The binder, a nanobody, covers a mostly helical surface of an RSAM target protein of the CGCGG family. Aspartates and glutamates make this surface strongly acidic, but among them lies a small nonpolar patch of valine, isoleucine and two adjacent alanines.

Target sequence: MTSAHDHADENAEPVADDVHENSWSANLELPEHADDRDLLVEEAITAVERTASGYHVNLVTHEAHGHPSDSLYDELEAAFEDVEYEHVDQCGCGGHVVRVQV

Starting nanobody: DVQLQASGGGSVQAGGSLRLSCVASQNVDSFMSLGWYRQVPGSQRERVALIIKGRPRYAGSVEGRFTISRDNAKNSIYLQMNNLKPEDSAVYYCRAKDSETYWGQGTQVTVSS

Computed backbone of the complex, before any changes:
């Protein structure tokens, strides 16, 4: 059975080393993110770094860590100078989508 | 304004180690984040390691090999770089951020194969 988290954003991709020269969605609601907020935050920062200027990345976060405003926004602001982000959706599985404009 | 003085760069063979230091002109525990970036000619400066709210965070390419730390009594942050690879060669910059971002001057790290 496919988990509800896997269906929340079918186009979300695992975070990797490749730089995206397009707007994309980063999957931060995998099982490893559920148990590891530090991994989720580290991969959120990496996803923004791996997005070319002029594009956005949608950070698809795991519901286990609550609303992104609880800590994720502070982490993004600490890592990047003038980061623009907005909460754009909550998926049916309870996770949240934060769009970061690069 | 905040002044940051980076040092400790040099030349080393692959597999070797170096320790970078950065001394701040004020108490380092007052910043939102502290860390190290690096840059090779023709590329953008990239994150290597940051301390954000007391937690270290690392670029994937250096995870397990580099360790960031700080010493509040000395207003200093450090980057211990182990198992160095030629692709780690770059100018390394220390960074401190509160509402503003402050950069140190660079220190060159050169790793020969």
């Amino acid at each position: 059975m496919t988990s509800a988290h896997d269906h929340a954003d079918e186009n979300a991709e695992p975070v990797a080393d490749d730089v995206h020269e397009n707007s994309w969605s980063a999957n931060l609601e995998l099982p490893e993110h559920a148990d590891d907020r530090d991994l989720l935050v580290e991969e959120a920062i990496t996803a923004v770094e791996r997005t070319a200027s002029g594009y956005h990345v949608n950070l698809v976060t795991h519901e286990a860590h609550g609303h992104p405003s609880d800590s994720l926004y502070d982490e993004l602001e600490a890592a990047f100078e003038d980061v623009e982000y907005e909460h754009v959706d909550q998926c049916g599985c309870g996770g949240h989508v934060v769009r970061v404009q690069v | 304004d905040v002044q940051l003085q980076a040092s400790g760069g040099g030349s080393v063979q692959a597999g070797g180690s170096l320790r970078l230091s950065c001394v701040a002109s004020q108490n380092v525990d007052s910043f939102m984040s502290l860390g190290w970036y690096r840059q090779v000619p023709g590329s953008q400066r990239e994150r290597v390691a940051l301390i954000i709210k007391g937690r270290p965070r690392y670029a994937g390419s250096v995870e397990g090999r580099f360790t960031i730390s700080r010493d509040n009594a000395k207003n200093s942050i450090y980057l211990q770089m182990n198992n160095l690879k030629p692709e780690d060669s770059a100018v390394y910059y220390c960074r401190a951020k509160d509402s503003e971002t402050y950069w140190g001057q660079g220190t060159q790290v050169t790793v020969s194969s």

All structures and binding effects here are inferred by computation, not observed in experiments. Numbering runs sequentially along each chain, with no antibody scheme, and every substitution is in the binder.

### Candidate 1: K97->N

K97 in CDR3 rests against target A78. Relative to the starting design, K97->N is likely detrimental to binding. The variant has no reliably modelled binding position; asparagine may be too short to replace lysine's packing.

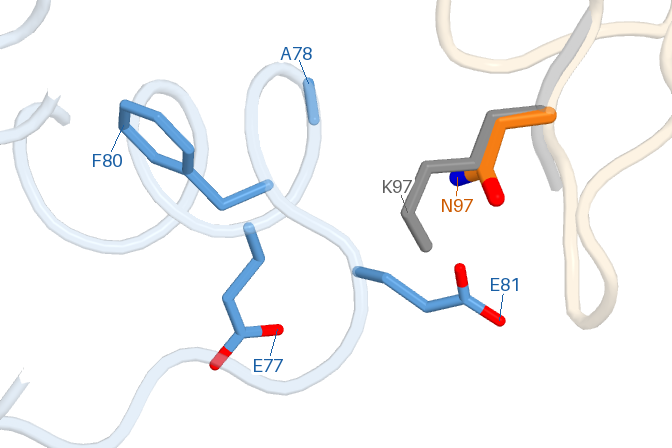
K97->N overlaid on the earlier pose near target E77, A78, F80 and E81, with the old side chain gray, the new one orange and target residues blue. These views use one predicted model apiece and draw its polar contacts as dashes; some don't hold up in repeat predictions, and the text doesn't count them.

### Candidate 2: R95->P

R95 in CDR3 hydrogen-bonds to the backbone of target A78 and A79. Predicted binding by the R95->P variant trails that of the current lead. No dependable pose emerges. Proline cannot donate those hydrogen bonds and may also distort the base of the loop.

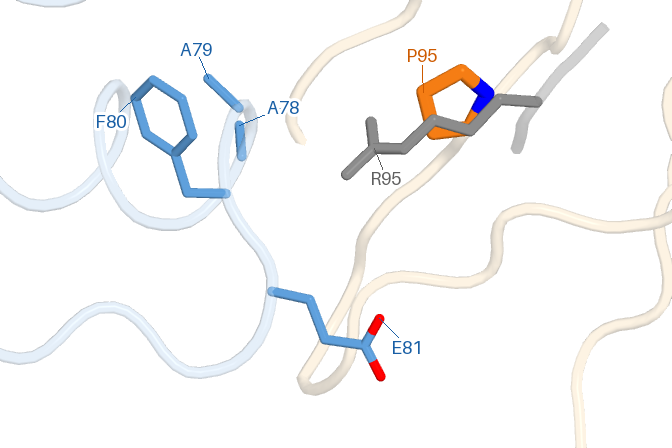
R95->P beside target A78, A79, F80 and E81.

### Candidate 3: S33->H

S33 in CDR1 sits against target A78 and hydrogen-bonds to its backbone. S33->H is expected to lower affinity. The binder's placement becomes uncertain, perhaps because an imidazole ring is too bulky for so close an approach.

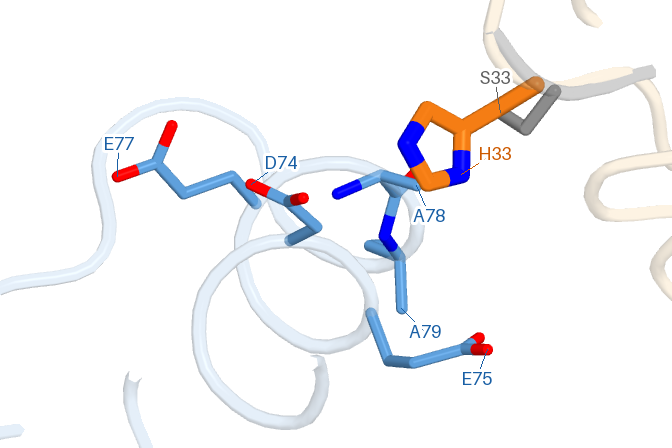
S33->H overlaid on the earlier pose near target E77, A78 and A79.

### Candidate 4: K53->D

K53 in CDR2 lies against target D74 and forms a salt bridge with it. K53->D is likely about neutral for binding, and the lead keeps lysine. Aspartate makes no stable target contact, which suggests that the original salt bridge contributes little.

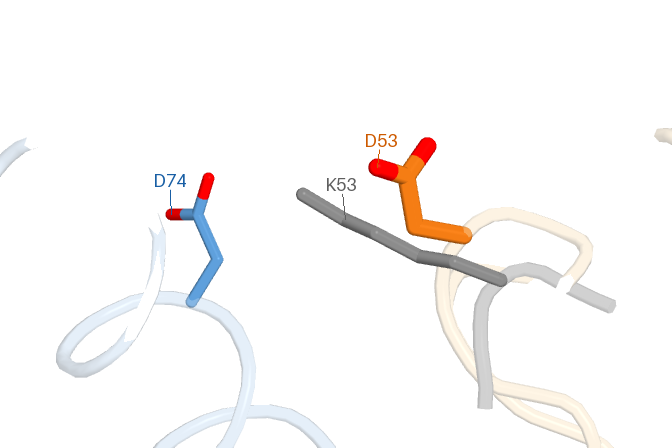
K53->D beside target D74.

### Candidate 5: I52->L

I52 in CDR2 nestles against target E75, A78 and A79. Computed binding with I52->L falls short of the current lead's. The complex is too uncertain to assign new contacts. Since the two residues are isomers, the fit may depend on where the side chain branches.

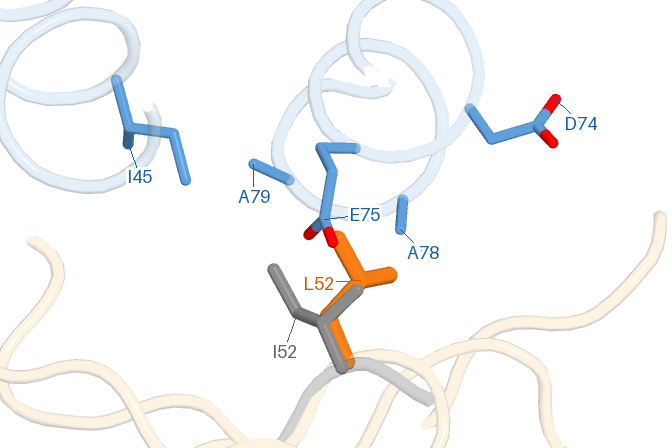
I52->L overlaid on the earlier pose near target I45, E75, A78 and A79.

### Candidate 6: K97->V

Valine now replaces the CDR3 lysine that touches target A78. K97->V is expected to reduce affinity. As with asparagine, there is no trustworthy pose, so a short side chain seems inadequate whether polar or nonpolar.

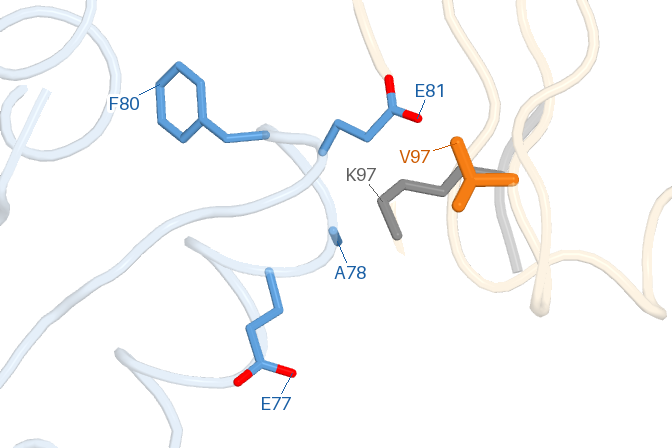
K97->V overlaid on the earlier pose near target E77, A78, F80 and E81.

### Candidate 7: E100->R

E100 in CDR3 has no persistent contact with the target. E100->R is likely beneficial for binding, and this candidate becomes the current lead. Arginine has no lasting partner either, so direct contacts do not explain the gain. Swapping a negative charge for a positive one may improve long-range attraction to the acidic surface.

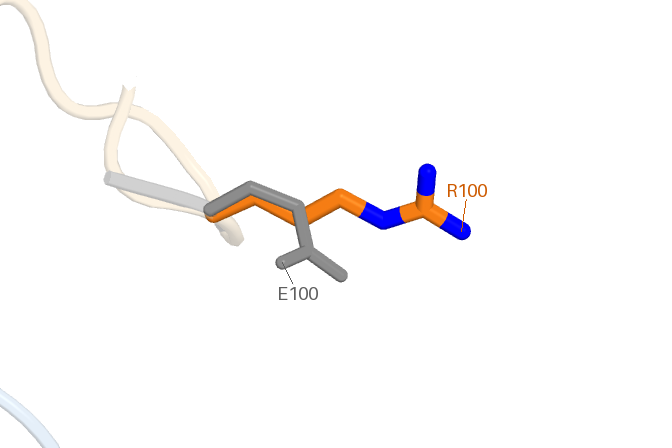
E100->R, with no target residue close enough to draw.

### Candidate 8: R57->H

R57 in CDR2 forms salt bridges with target D38 and E75, hydrogen-bonds to the D38 backbone and touches V41. Predicted binding by the R57->H variant far surpasses that of the current lead, so H57 is carried forward with R100.

Histidine lies against target D38 and V41 without either salt bridge. Elsewhere, binder R47 and K53 gain hydrogen bonds to target T46 and S71, respectively, while binder Y37 loses its bond to the backbone of target A79. A compact polar ring may let the surfaces settle together better than a long arginine does.

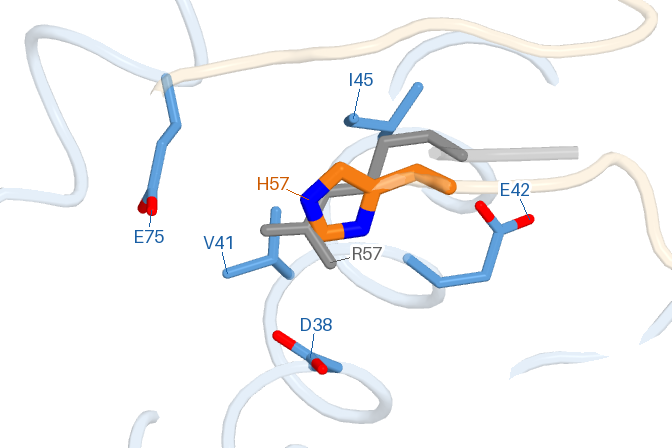
R57->H among target D38, V41, E42, I45 and E75.

### Candidate 9: K53->Y

In the current lead, K53 has a hydrogen bond to target S71 and a salt bridge to target D74. K53->Y is expected to raise affinity, and it joins R100 and H57 in the lead.

Tyrosine lies across target D74 and E75. Its broad ring plausibly offers enough packing to outweigh the loss of lysine's bonds and of two other contacts, binder M32 with target E77 and binder I52 with target A78.

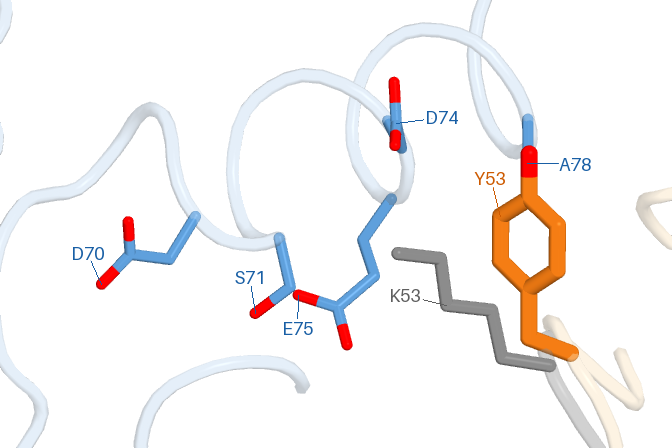
K53->Y near target S71, D74 and E75.

### Candidate 10: K97->E

K97 now hydrogen-bonds to the backbone of target E77 as well as touching A78. K97->E is likely very detrimental to binding. Glutamate only grazes target E77, A78 and E81, and binder M32, L50 and R95 lose contacts with the target's alanine pair. Charge repulsion probably compounds the loss of lysine's reach and hydrogen bond.

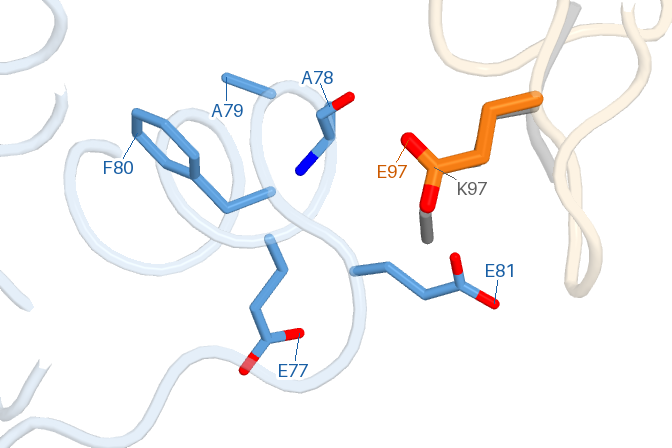
K97->E near target E77, A78 and E81.

### Candidate 11: Y53->L

Y53 in CDR2 spans target D74 and E75. Modelled binding with Y53->L lags behind the current lead's. Leucine reaches only D74, and binder L50 loses contact with target A79. The smaller aliphatic side chain appears to cover this polar spot less well.

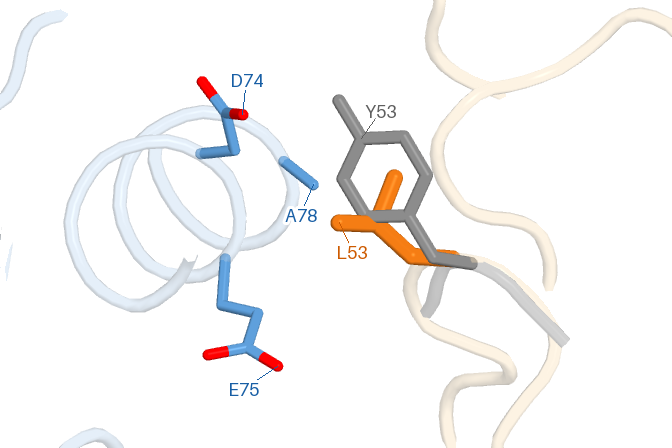
Y53->L beside target D74, E75 and A78.

### Candidate 12: S33->G

S33 in CDR1 still touches target A78 and bonds to its backbone. S33->G is expected to lower affinity sharply. Glycine makes only glancing contact with A78 and may loosen the loop. Together with the histidine result, this suggests that the position needs serine's hydroxyl as well as its small size.

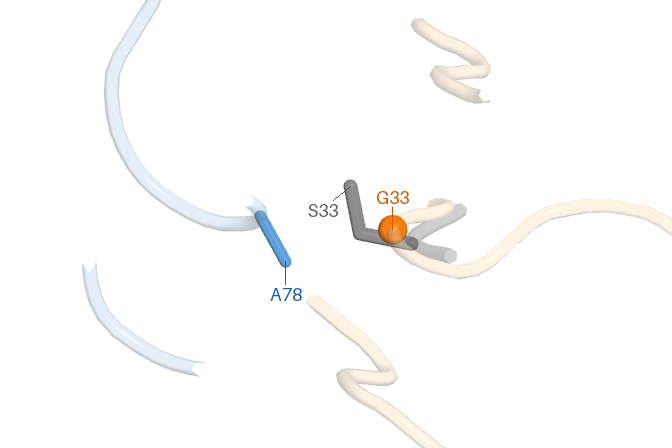
S33->G beside target A78.

### Candidate 13: R55->Y

R55 in CDR2 leans on target D38 and forms a salt bridge with it. R55->Y is likely harmful to binding. Tyrosine finds no consistent partner, although binder M32 regains contact with target E77. This particular charge pair seems worth keeping.

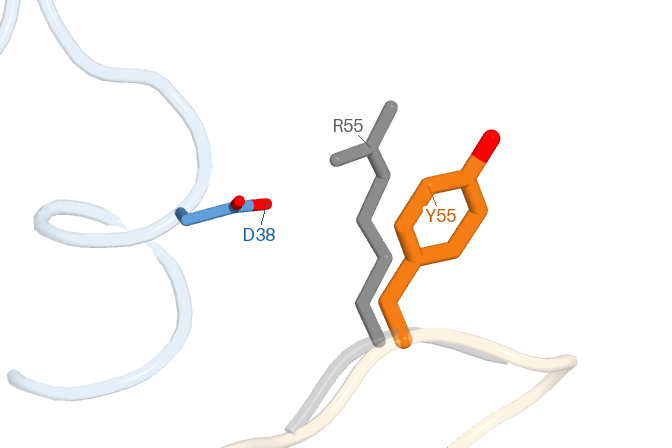
R55->Y beside target D38.

### Candidate 14: P56->I

P56 in CDR2 makes no sustained target contact. Computed binding with P56->I falls far below that of the current lead. Isoleucine makes none either, so contacts leave the drop unexplained. Proline's constrained backbone may position its neighbours, R55 and H57.

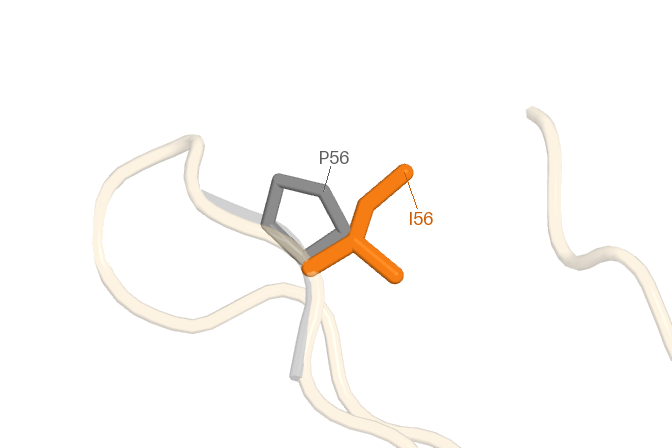
P56->I, with no target residue near enough to show.

### Candidate 15: H57->M

H57 in CDR2 rests on target D38 and V41. H57->M is expected to weaken affinity greatly. Methionine keeps only the V41 contact. A flexible nonpolar chain presumably suits the valine but cannot match a polar ring beside the aspartate.

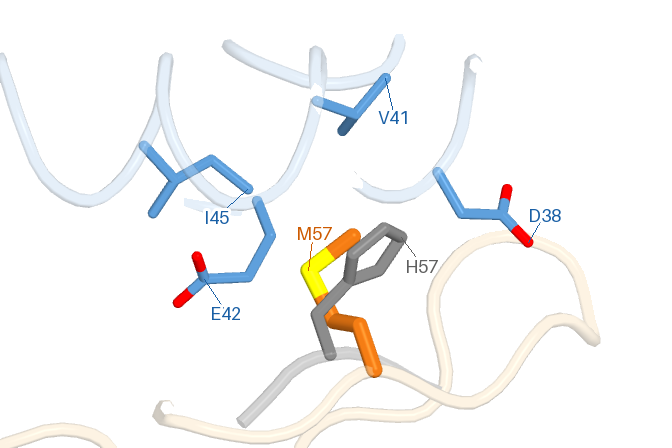
H57->M among target D38, V41, E42 and I45.

### Candidate 16: Y53->R

Arginine takes the place of the CDR2 tyrosine that covers target D74 and E75. Y53->R is likely unfavorable for binding. Arginine contacts E75 and forms a salt bridge with it but leaves D74, while binder M32 and I52 regain contacts with target E77 and A78, respectively. As with lysine, charge pairing here seems less useful than tyrosine's fit.

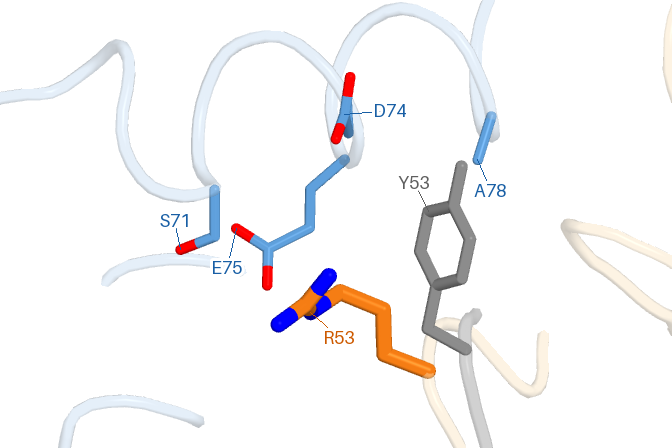
Y53->R near target S71, D74, E75 and A78.

### Candidate 17: Y53->F

This substitution removes only the hydroxyl from the tyrosine lying against target D74 and E75. Predicted binding by the Y53->F variant trails the current lead's by a wide margin. The nanobody shifts position, phenylalanine holds no stable contact, and binder T101 loses a hydrogen bond to target E81. The hydroxyl may make the ring compatible with its acidic surroundings, though no specific hydrogen bond is identified for it.

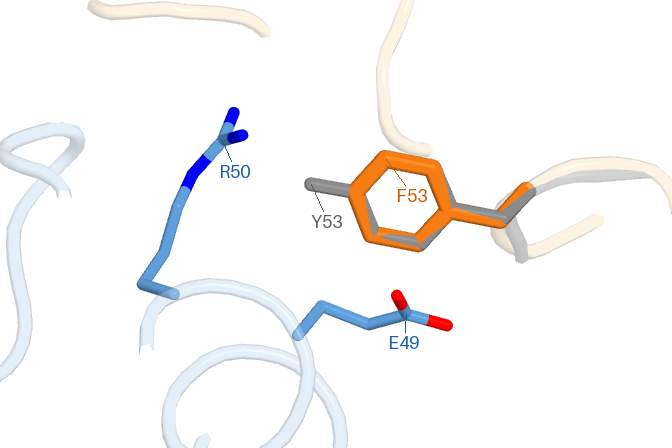
Y53->F near target E49 and R50, with the old binder overlaid on the new pose.

### What this target wants from a binder

The best design overall is K53->Y + R57->H + E100->R. It has a confidently modelled interface and is predicted to bind far better than the start.

Final sequence: DVQLQASGGGSVQAGGSLRLSCVASQNVDSFMSLGWYRQVPGSQRERVALIIYGRPHYAGSVEGRFTISRDNAKNSIYLQMNNLKPEDSAVYYCRAKDSRTYWGQGTQVTVSS

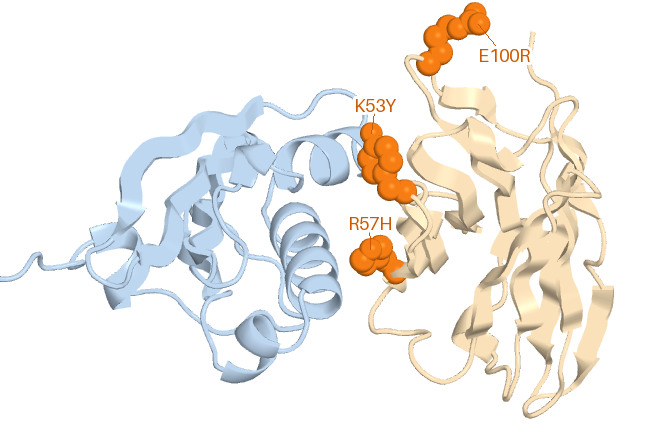
The final complex, with the target pale blue, the binder pale orange and the side chains that differ from the start as orange spheres.

The predictions favor a close fit around target A78 and A79, whose small side chains leave the backbone accessible. Binder S33, Y37, R95 and K97 hydrogen-bond to the backbone of target E77 through A79, while binder M32, L50 and I52 supply nonpolar packing nearby. The preferred side chains are a small hydroxyl-bearing one at 33, beta-branched isoleucine at 52, and long, positive hydrogen-bond donors at 95 and 97. Binder R47 contacts target I45 and E49, and binder T101 bonds to target E81, though neither position is tested here.

Along the acidic rim, the predictions favor polar rings at two binder positions: tyrosine at 53 over target D74 and E75, and histidine at 57 over target D38 and V41. They also favor arginine at 55 and 100, and proline at 56.

They disfavor an acid at 97, proline at 95, glycine or a bulky ring at 33, and nonpolar replacements at 53 or 57. Even on so acidic a target, a salt bridge is not always the best predicted choice, and a well-fitted polar ring can do better.